A glutamate at the end of a helix stands out in this site, because the starting binder approaches it with an alanine, a lysine and a tyrosine at once. It belongs to the target, an AcrR family transcriptional regulator from Weeksellaceae, possibly represented here by a single domain. The binder is a helical minibinder of 65 residues. Every structure and every change in binding described here is computed, not measured.

Target sequence: MKTKDLIIAVSSELLTEKGYNAFSYADISDRIKIKKASIHYYFPTKTDLGIAIIENHKTKIESLHSKQADLTAFERLHQLGQYYIHLINENKICLMGTLASDGNTIEPALKEKSMEFCQTILQHTIEILNTGIDDNQFKFIENTENKAIEILSSLMGLAQIGRIYPKEKVIEVIQGIVNQLK

Starting binder: MSASEAKKIKDKIRQLLGAAAEAGEEDDDETIKKAEAILKELDDDYFVFLKWFGDDLGDLVRARR

Predicted structure:
Amino acid sequence: MKTKDLIIAVSSELLTEKGYNAFSYADISDRIKIKKASIHYYFPTKTDLGIAIIENHKTKIESLHSKQADLTAFERLHQLGQYYIHLINENKICLMGTLASDGNTIEPALKEKSMEFCQTILQHTIEILNTGIDDNQFKFIENTENKAIEILSSLMGLAQIGRIYPKEKVIEVIQGIVNQLK
Amino acid sequence: MSASEAKKIKDKIRQLLGAAAEAGEEDDDETIKKAEAILKELDDDYFVFLKWFGDDLGDLVRARR
Repeated sequence: MKTKDLIIAVSSELLTEKGYNAFSYADISDRIKIKKASIHYYFPTKTDLGIAIIENHKTKIESLHSKQADLTAFERLHQLGQYYIHLINENKICLMGTLASDGNTIEPALKEKSMEFCQTILQHTIEILNTGIDDNQFKFIENTENKAIEILSSLMGLAQIGRIYPKEKVIEVIQGIVNQLK
Repeated sequence: MSASEAKKIKDKIRQLLGAAAEAGEEDDDETIKKAEAILKELDDDYFVFLKWFGDDLGDLVRARR
């Protein structure tokens, strides 16, 4: 275990709980009981930390192709829905949603990395949909990119709403989004 | 398992790993074994949900082994 990676892991949790602008190095220090000076050693600026969080998540998304090799397109889409249900149950929102909300206040370098991450998620979702069309698992008339943006936007919005609206209803809607493509 | 129960279990792991980091004992095998034992307190259904999209804390503990 590397201290740098522990800081990234805890910061990623804080980011999905509070949003990028709302968490501080003090919050990291309080959660894992390390000195703020140690955090500044690994990440001199919050922008440096934000970039590292994004790169970590991007790598995980990129690895899903091989990790999910034995899953059908429907099973892969179902797992995406389950990820958002998990976020809602923990009162979190996704990385893409929190960075988009703060997009007008974050440094240009972090904004550029946020855009790259959004493209990574979008390409992952497009791949699922294209595979499902090719395998006759999905039926829809929209082009695949538009459908992927619709699905991701809906999931992001539902995670946001799930913090202030009955979670059972929001989860029901997510399950409907996944199931209606059959 | 409730989200509150899962958070408490993960808090134990975070504090254990943070203390090891502060002491310069990041790669201590006994610390990692303790973290693994605590990680197993999470129920299988909760752990499976995070399998695909990563529980960063769980990934750190498992990467040693």

That glutamate is Glu90. The binder's first helix runs from it toward the target's N-terminus, its third helix presents aromatic side chains around target Gln79 and Tyr83, and its fourth brings aspartates to target Lys60. Each variant is compared with the reference, the best design up to that point.

With E22L, E26F and F53L together, the predicted interface is plausibly less stable. In the reference, binder Glu22 rests against target Ile34 and Lys35, Glu26 hydrogen-bonds to target Thr3, and Phe53 sits among target Leu64, Gln79, Leu80 and Tyr83. The variant has no reliable pose. Losing the hydrogen bonds or shrinking the aromatic side chain could each matter, but the mutations cannot be separated, and none is kept.

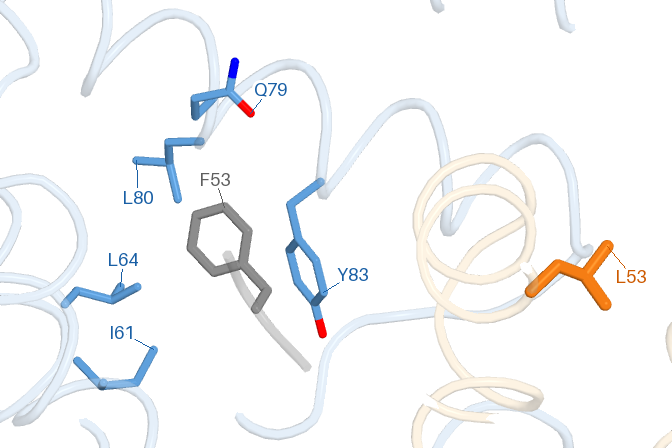
F53L laid onto the reference pose near target Leu64, Gln79, Leu80 and Tyr83, with the old side chain gray, the new one orange and target residues blue. Dashes in these pictures mark polar contacts in a single prediction; the description keeps to bonds found in a majority of the models.

K7R is predicted to weaken binding. Binder Lys7, in the first helix, lies near the similarly charged target Arg31, and arginine retains that charge. The variant cannot be placed with confidence, so contacts do not explain why such a conservative mutation fares worse. Lysine stays.

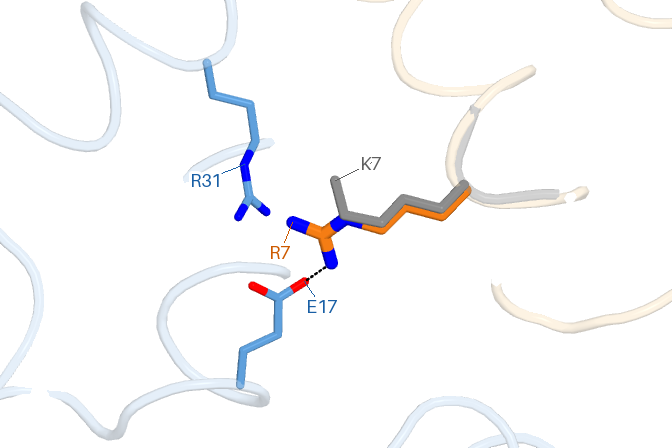
K7R with target Glu17 and Arg31.

R14L probably leaves the binder holding the target more tightly in the model. Binder Arg14, midway along the first helix, forms a salt bridge with target Glu13 but also lies against Val10, Ile32 and the positive Arg31. Leucine keeps the contacts with Val10 and Ile32, whose nonpolar side chains suit it. New salt bridges appear nearby, from binder Lys10 to target Glu13 and from binder Asp11 to target Arg31. The likely lesson is that this position needs a hydrocarbon side chain while its neighbors handle the charges. This variant becomes the reference.

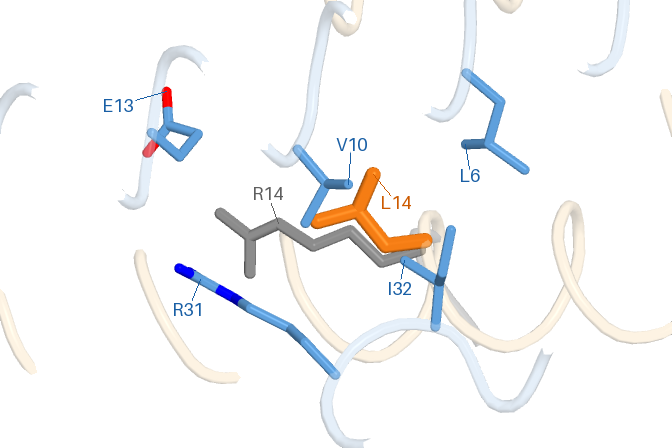
R14L with target Val10, Glu13, Arg31 and Ile32.

Next is E26P, which greatly diminishes predicted binding. Binder Glu26, in the loop after the first helix, touches target Met1 and hydrogen-bonds to Thr3. Proline cannot supply that side-chain bond and also restricts the backbone. Either might matter in this reference, though no dependable pose emerges to show it. The mutation is dropped.

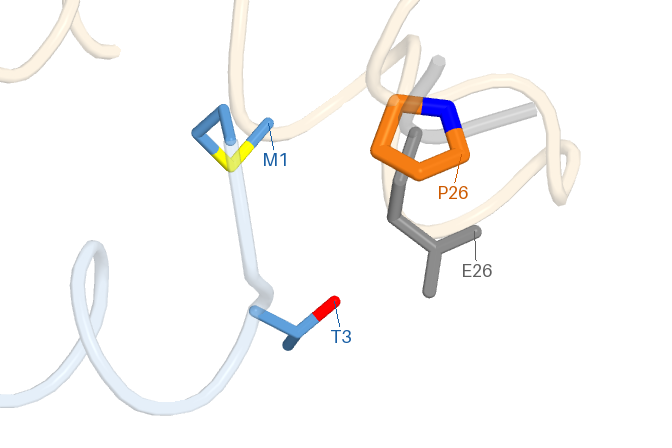
E26P with target Met1 and Thr3.

For K7R, now on the Leu14 background, the model reports essentially unaltered binding. The binder's arginine reaches target Glu17 and forms a salt bridge that lysine lacks, while remaining near target Arg31. Attraction and repulsion may roughly cancel here, and the reference keeps Lys7.

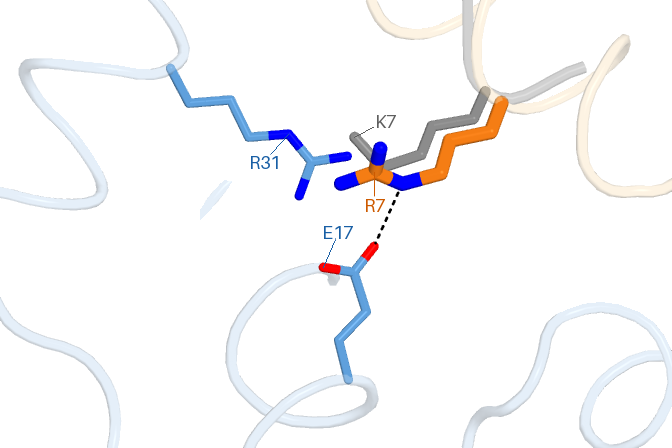
K7R on the Leu14 background, with target Glu17 and Arg31.

After R62V, the computed interface is plausibly far less stable. Binder Arg62, in the fourth helix, has no persistent contact with the target, and the valine variant has no trustworthy pose, so contacts offer no explanation. Valine is a poorer helix former than arginine, which might disturb the binder itself. Arg62 is retained.

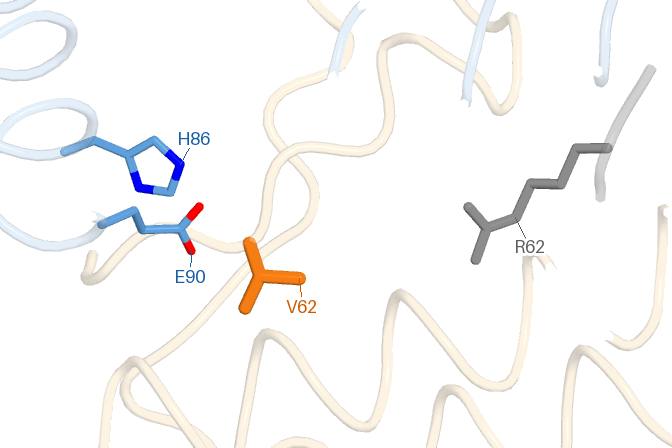
R62V laid onto the reference pose, with target His86 and Glu90.

D55N is predicted to leave binding about unchanged. Binder Asp55, in the loop before the fourth helix, sits near the negative target Glu13. Asparagine removes that pairing of like charges and just grazes target Lys60, while binder Leu60 gains a contact with target Met1. The repulsion apparently costs little, and the mutation is not adopted.

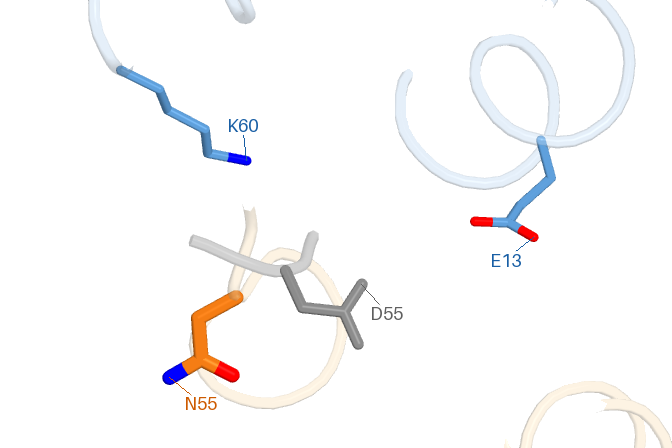
D55N with target Glu13 and Lys60.

Together, A21V, D45E and L57I probably give tighter binding in the model. In the first helix, valine keeps the contact that binder Ala21 makes with target Thr3 and extends to Ile34. In the fourth, Ile57 meets target Glu13, whereas Leu57 has no lasting contact. Position 45, in the third helix, stays clear of the target with either acid. Elsewhere, binder Asp56 gains a hydrogen bond to target Ser12, and binder Glu26 loses its bond to target Thr3. Fuller packing is a reasonable explanation, although no single mutation can take the credit. All three enter the reference.

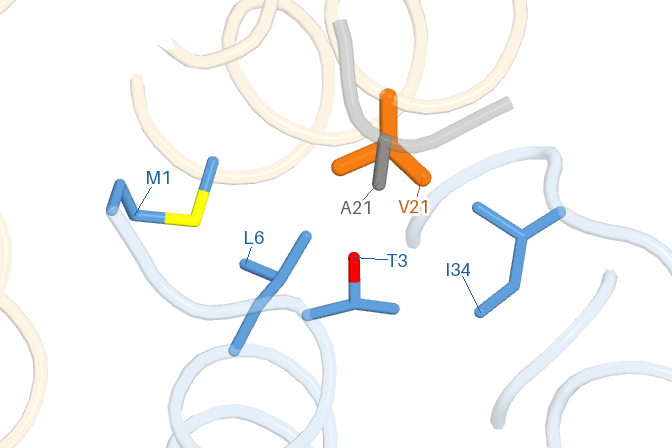
A21V with target Met1, Thr3, Leu6 and Ile34.

With L17P, predicted binding is sharply diminished. Binder Leu17 lies against target Met1 and Leu6, continuing the nonpolar stripe between Leu14 and Val21. The variant yields no credible pose. Proline within a helix removes a backbone hydrogen bond, so it may distort the first helix as well as give up leucine's packing. Leu17 stays.

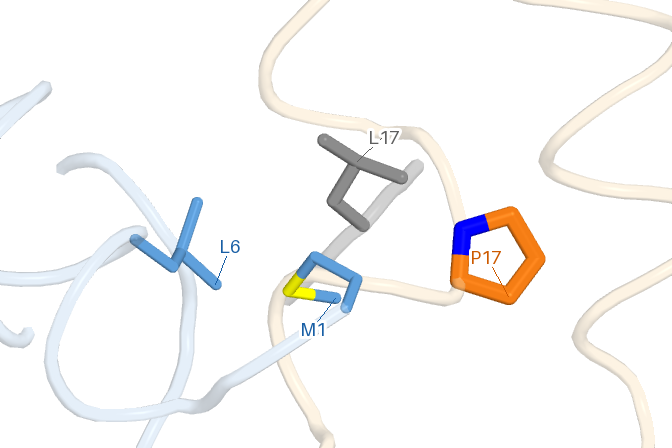
L17P laid onto the reference pose, with target Met1 and Leu6.

The model's verdict on E26P in the current reference is roughly unaltered binding. Binder Glu26 now only brushes target Met1, and proline does the same. The earlier penalty arose when Glu26 still bonded to target Thr3, which suggests that the cost of proline depends on what the glutamate is doing. With nothing gained, Glu26 remains.

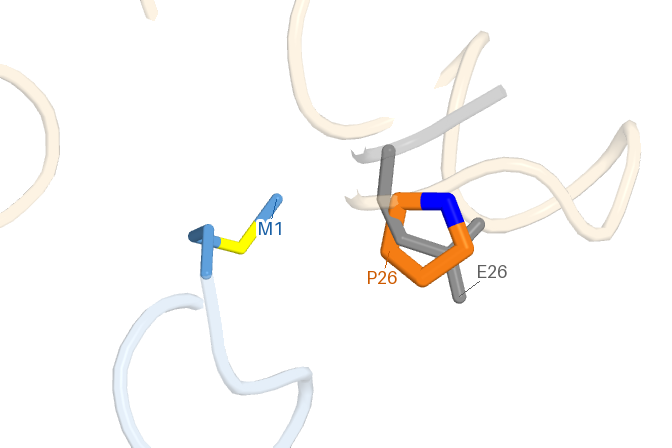
E26P on the Val21 background, with target Met1.

The predicted interface after K10F, F53W and D56S is plausibly much less stable. Binder Lys10 forms a salt bridge with target Glu90, and Phe53 occupies the patch around target Leu64 and Tyr83. Binder Asp56 touches target Ala9, hydrogen-bonds to Ser12 and Asn56, and pairs with Lys60. The variant removes both charges and enlarges the ring, and no reliable pose results. Any of these changes could be responsible, and all are discarded.

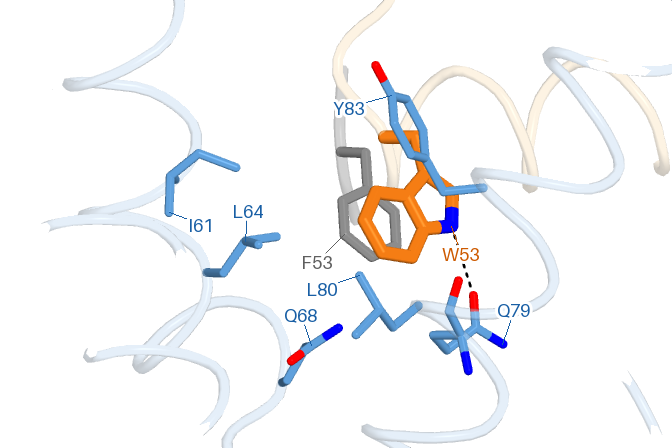
F53W with target Leu64, Gln79, Leu80 and Tyr83.

R64Y is predicted to make little difference to binding. Binder Arg64, in the C-terminal tail, touches target Met1. Tyrosine keeps that contact and adds hydrogen bonds to the backbone of target Met1 and Lys2. Bonds between chain ends may be worth little because such segments tend to be mobile and exposed to water. The reference is unchanged.

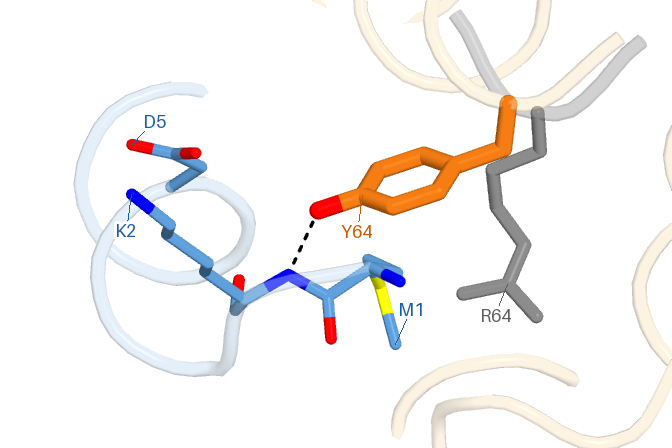
R64Y with target Met1, Lys2 and Asp5.

E25Q, W52L and D55N together probably leave the modelled binder attached far less tightly. Binder Glu25, in a loop, makes no consistent target contact, and D55N alone was neutral on an earlier reference. Suspicion therefore falls on binder Trp52, in the third helix, which spreads across target Lys67, Gln68, Leu71 and Gln79 and hydrogen-bonds to Gln79. Leucine offers less surface and no side-chain donor. This remains an inference, since the variant has no dependable pose and W52L is not isolated. None is carried forward.

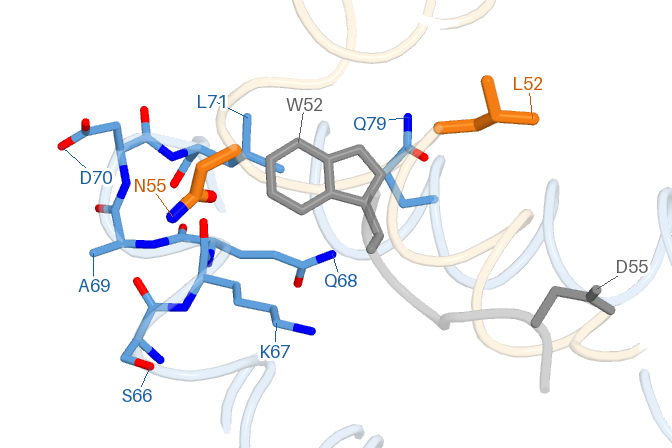
W52L and D55N laid onto the reference pose, with target Lys67, Gln68, Leu71 and Gln79.

Next is A6I, which greatly enhances predicted binding. Binder Ala6, early in the first helix, scarcely reaches target Glu90, whereas isoleucine packs against it. A glutamate has methylene groups behind its charged tip, and a larger nonpolar side chain can plausibly cover them. The gain comes even though binder Asp55 now lies near the same negative residue. Ile6 joins the reference.

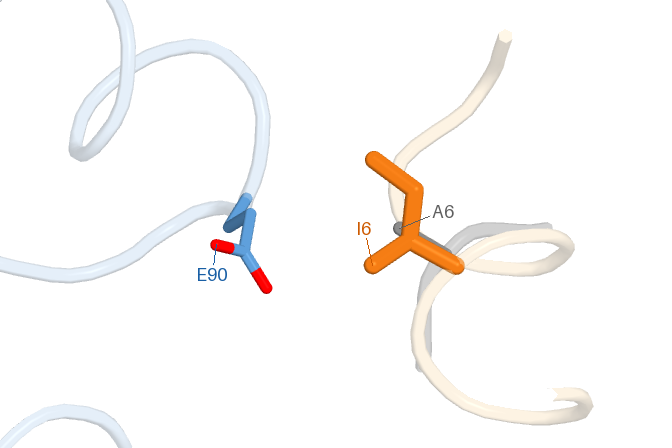
A6I with target Glu90.

For A3V, the model returns much the same binding. Binder Ala3, a turn before Ile6, already touches target Glu90 and Asn91, and valine touches the same residues. The added bulk seems to find nothing new to cover, so alanine stays.

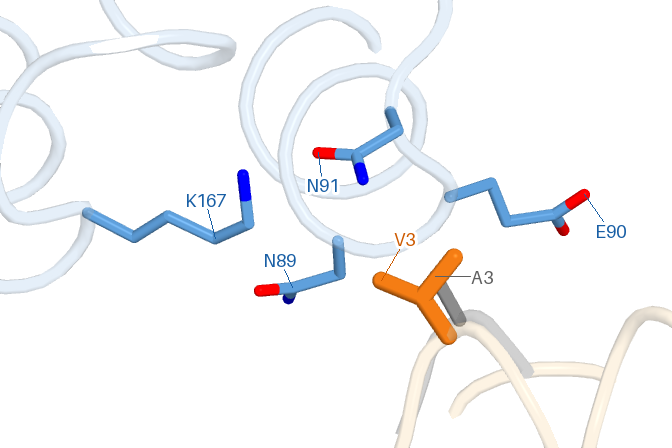
A3V with target Asn89, Glu90 and Asn91.

With K7R on the Ile6 background, the predicted interface is plausibly more stable. The binder's arginine again forms a salt bridge with target Glu17 while staying near Arg31. Binder Trp52 loses contact with target Lys67, and binder Asp56 loses a hydrogen bond to target His57. The Glu17 bridge also appeared when K7R was neutral, so it cannot explain the gain alone. Having been unfavorable, neutral and now favorable, this mutation seems to depend on its surroundings. It is kept.

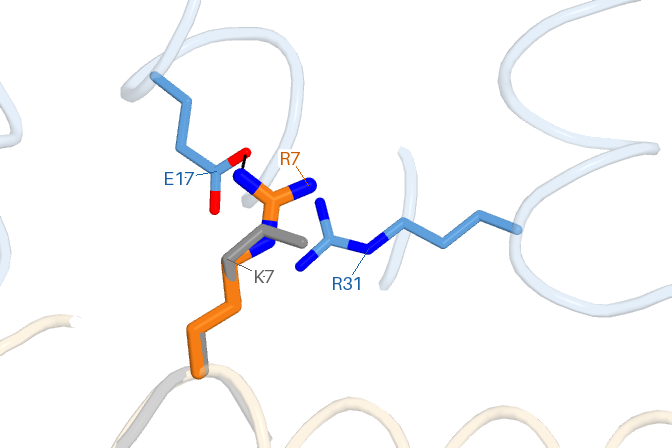
K7R on the Ile6 background, with target Glu17 and Arg31.

The best design overall carries A6I, K7R, R14L, A21V, D45E and L57I. It is predicted to bind far better than the starting binder, with a confidently modelled interface.

Final binder: MSASEIRKIKDKILQLLGAAVEAGEEDDDETIKKAEAILKELDDEYFVFLKWFGDDIGDLVRARR

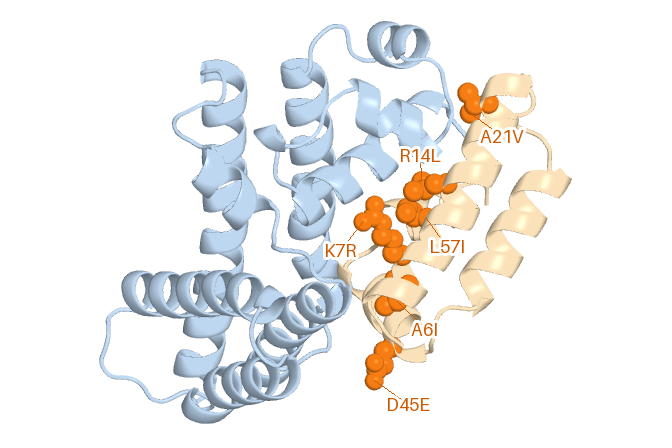
The final complex, with the target pale blue, the binder pale orange and the side chains that differ from the start as orange spheres.

The predictions favor a first helix with aliphatic side chains along its binding face: Ile6 against target Glu90, Leu14 against Val10 and Ile32, Leu17 against Met1 and Leu6, and Val21 against Thr3 and Ile34. Positions 6 and 14 have the clearest support, since each improves the prediction when mutated alone. Complementary charges flank this stripe, with binder Lys10 pairing with target Glu13 and Glu90, Asp11 with Arg31 and, on a suitable background, Arg7 with Glu17.

On the other helices, the favored design keeps aromatic Phe49, Trp52 and Phe53 over the target surface around Leu64, Leu71, Gln79 and Tyr83. It also keeps acidic Asp56 and Asp59 at target Lys60, with Ile57 and Leu60 adding packing. The case for preserving Trp52, Phe53 and Asp56 rests on their contacts and on variants with several mutations. The predictions argue against proline at binder position 17 and valine at 62, and for caution with proline at 26 wherever that residue bonds to the target. They offer little reward for more bulk at position 3, a neutral side chain at 55 or extra hydrogen bonds from the tail.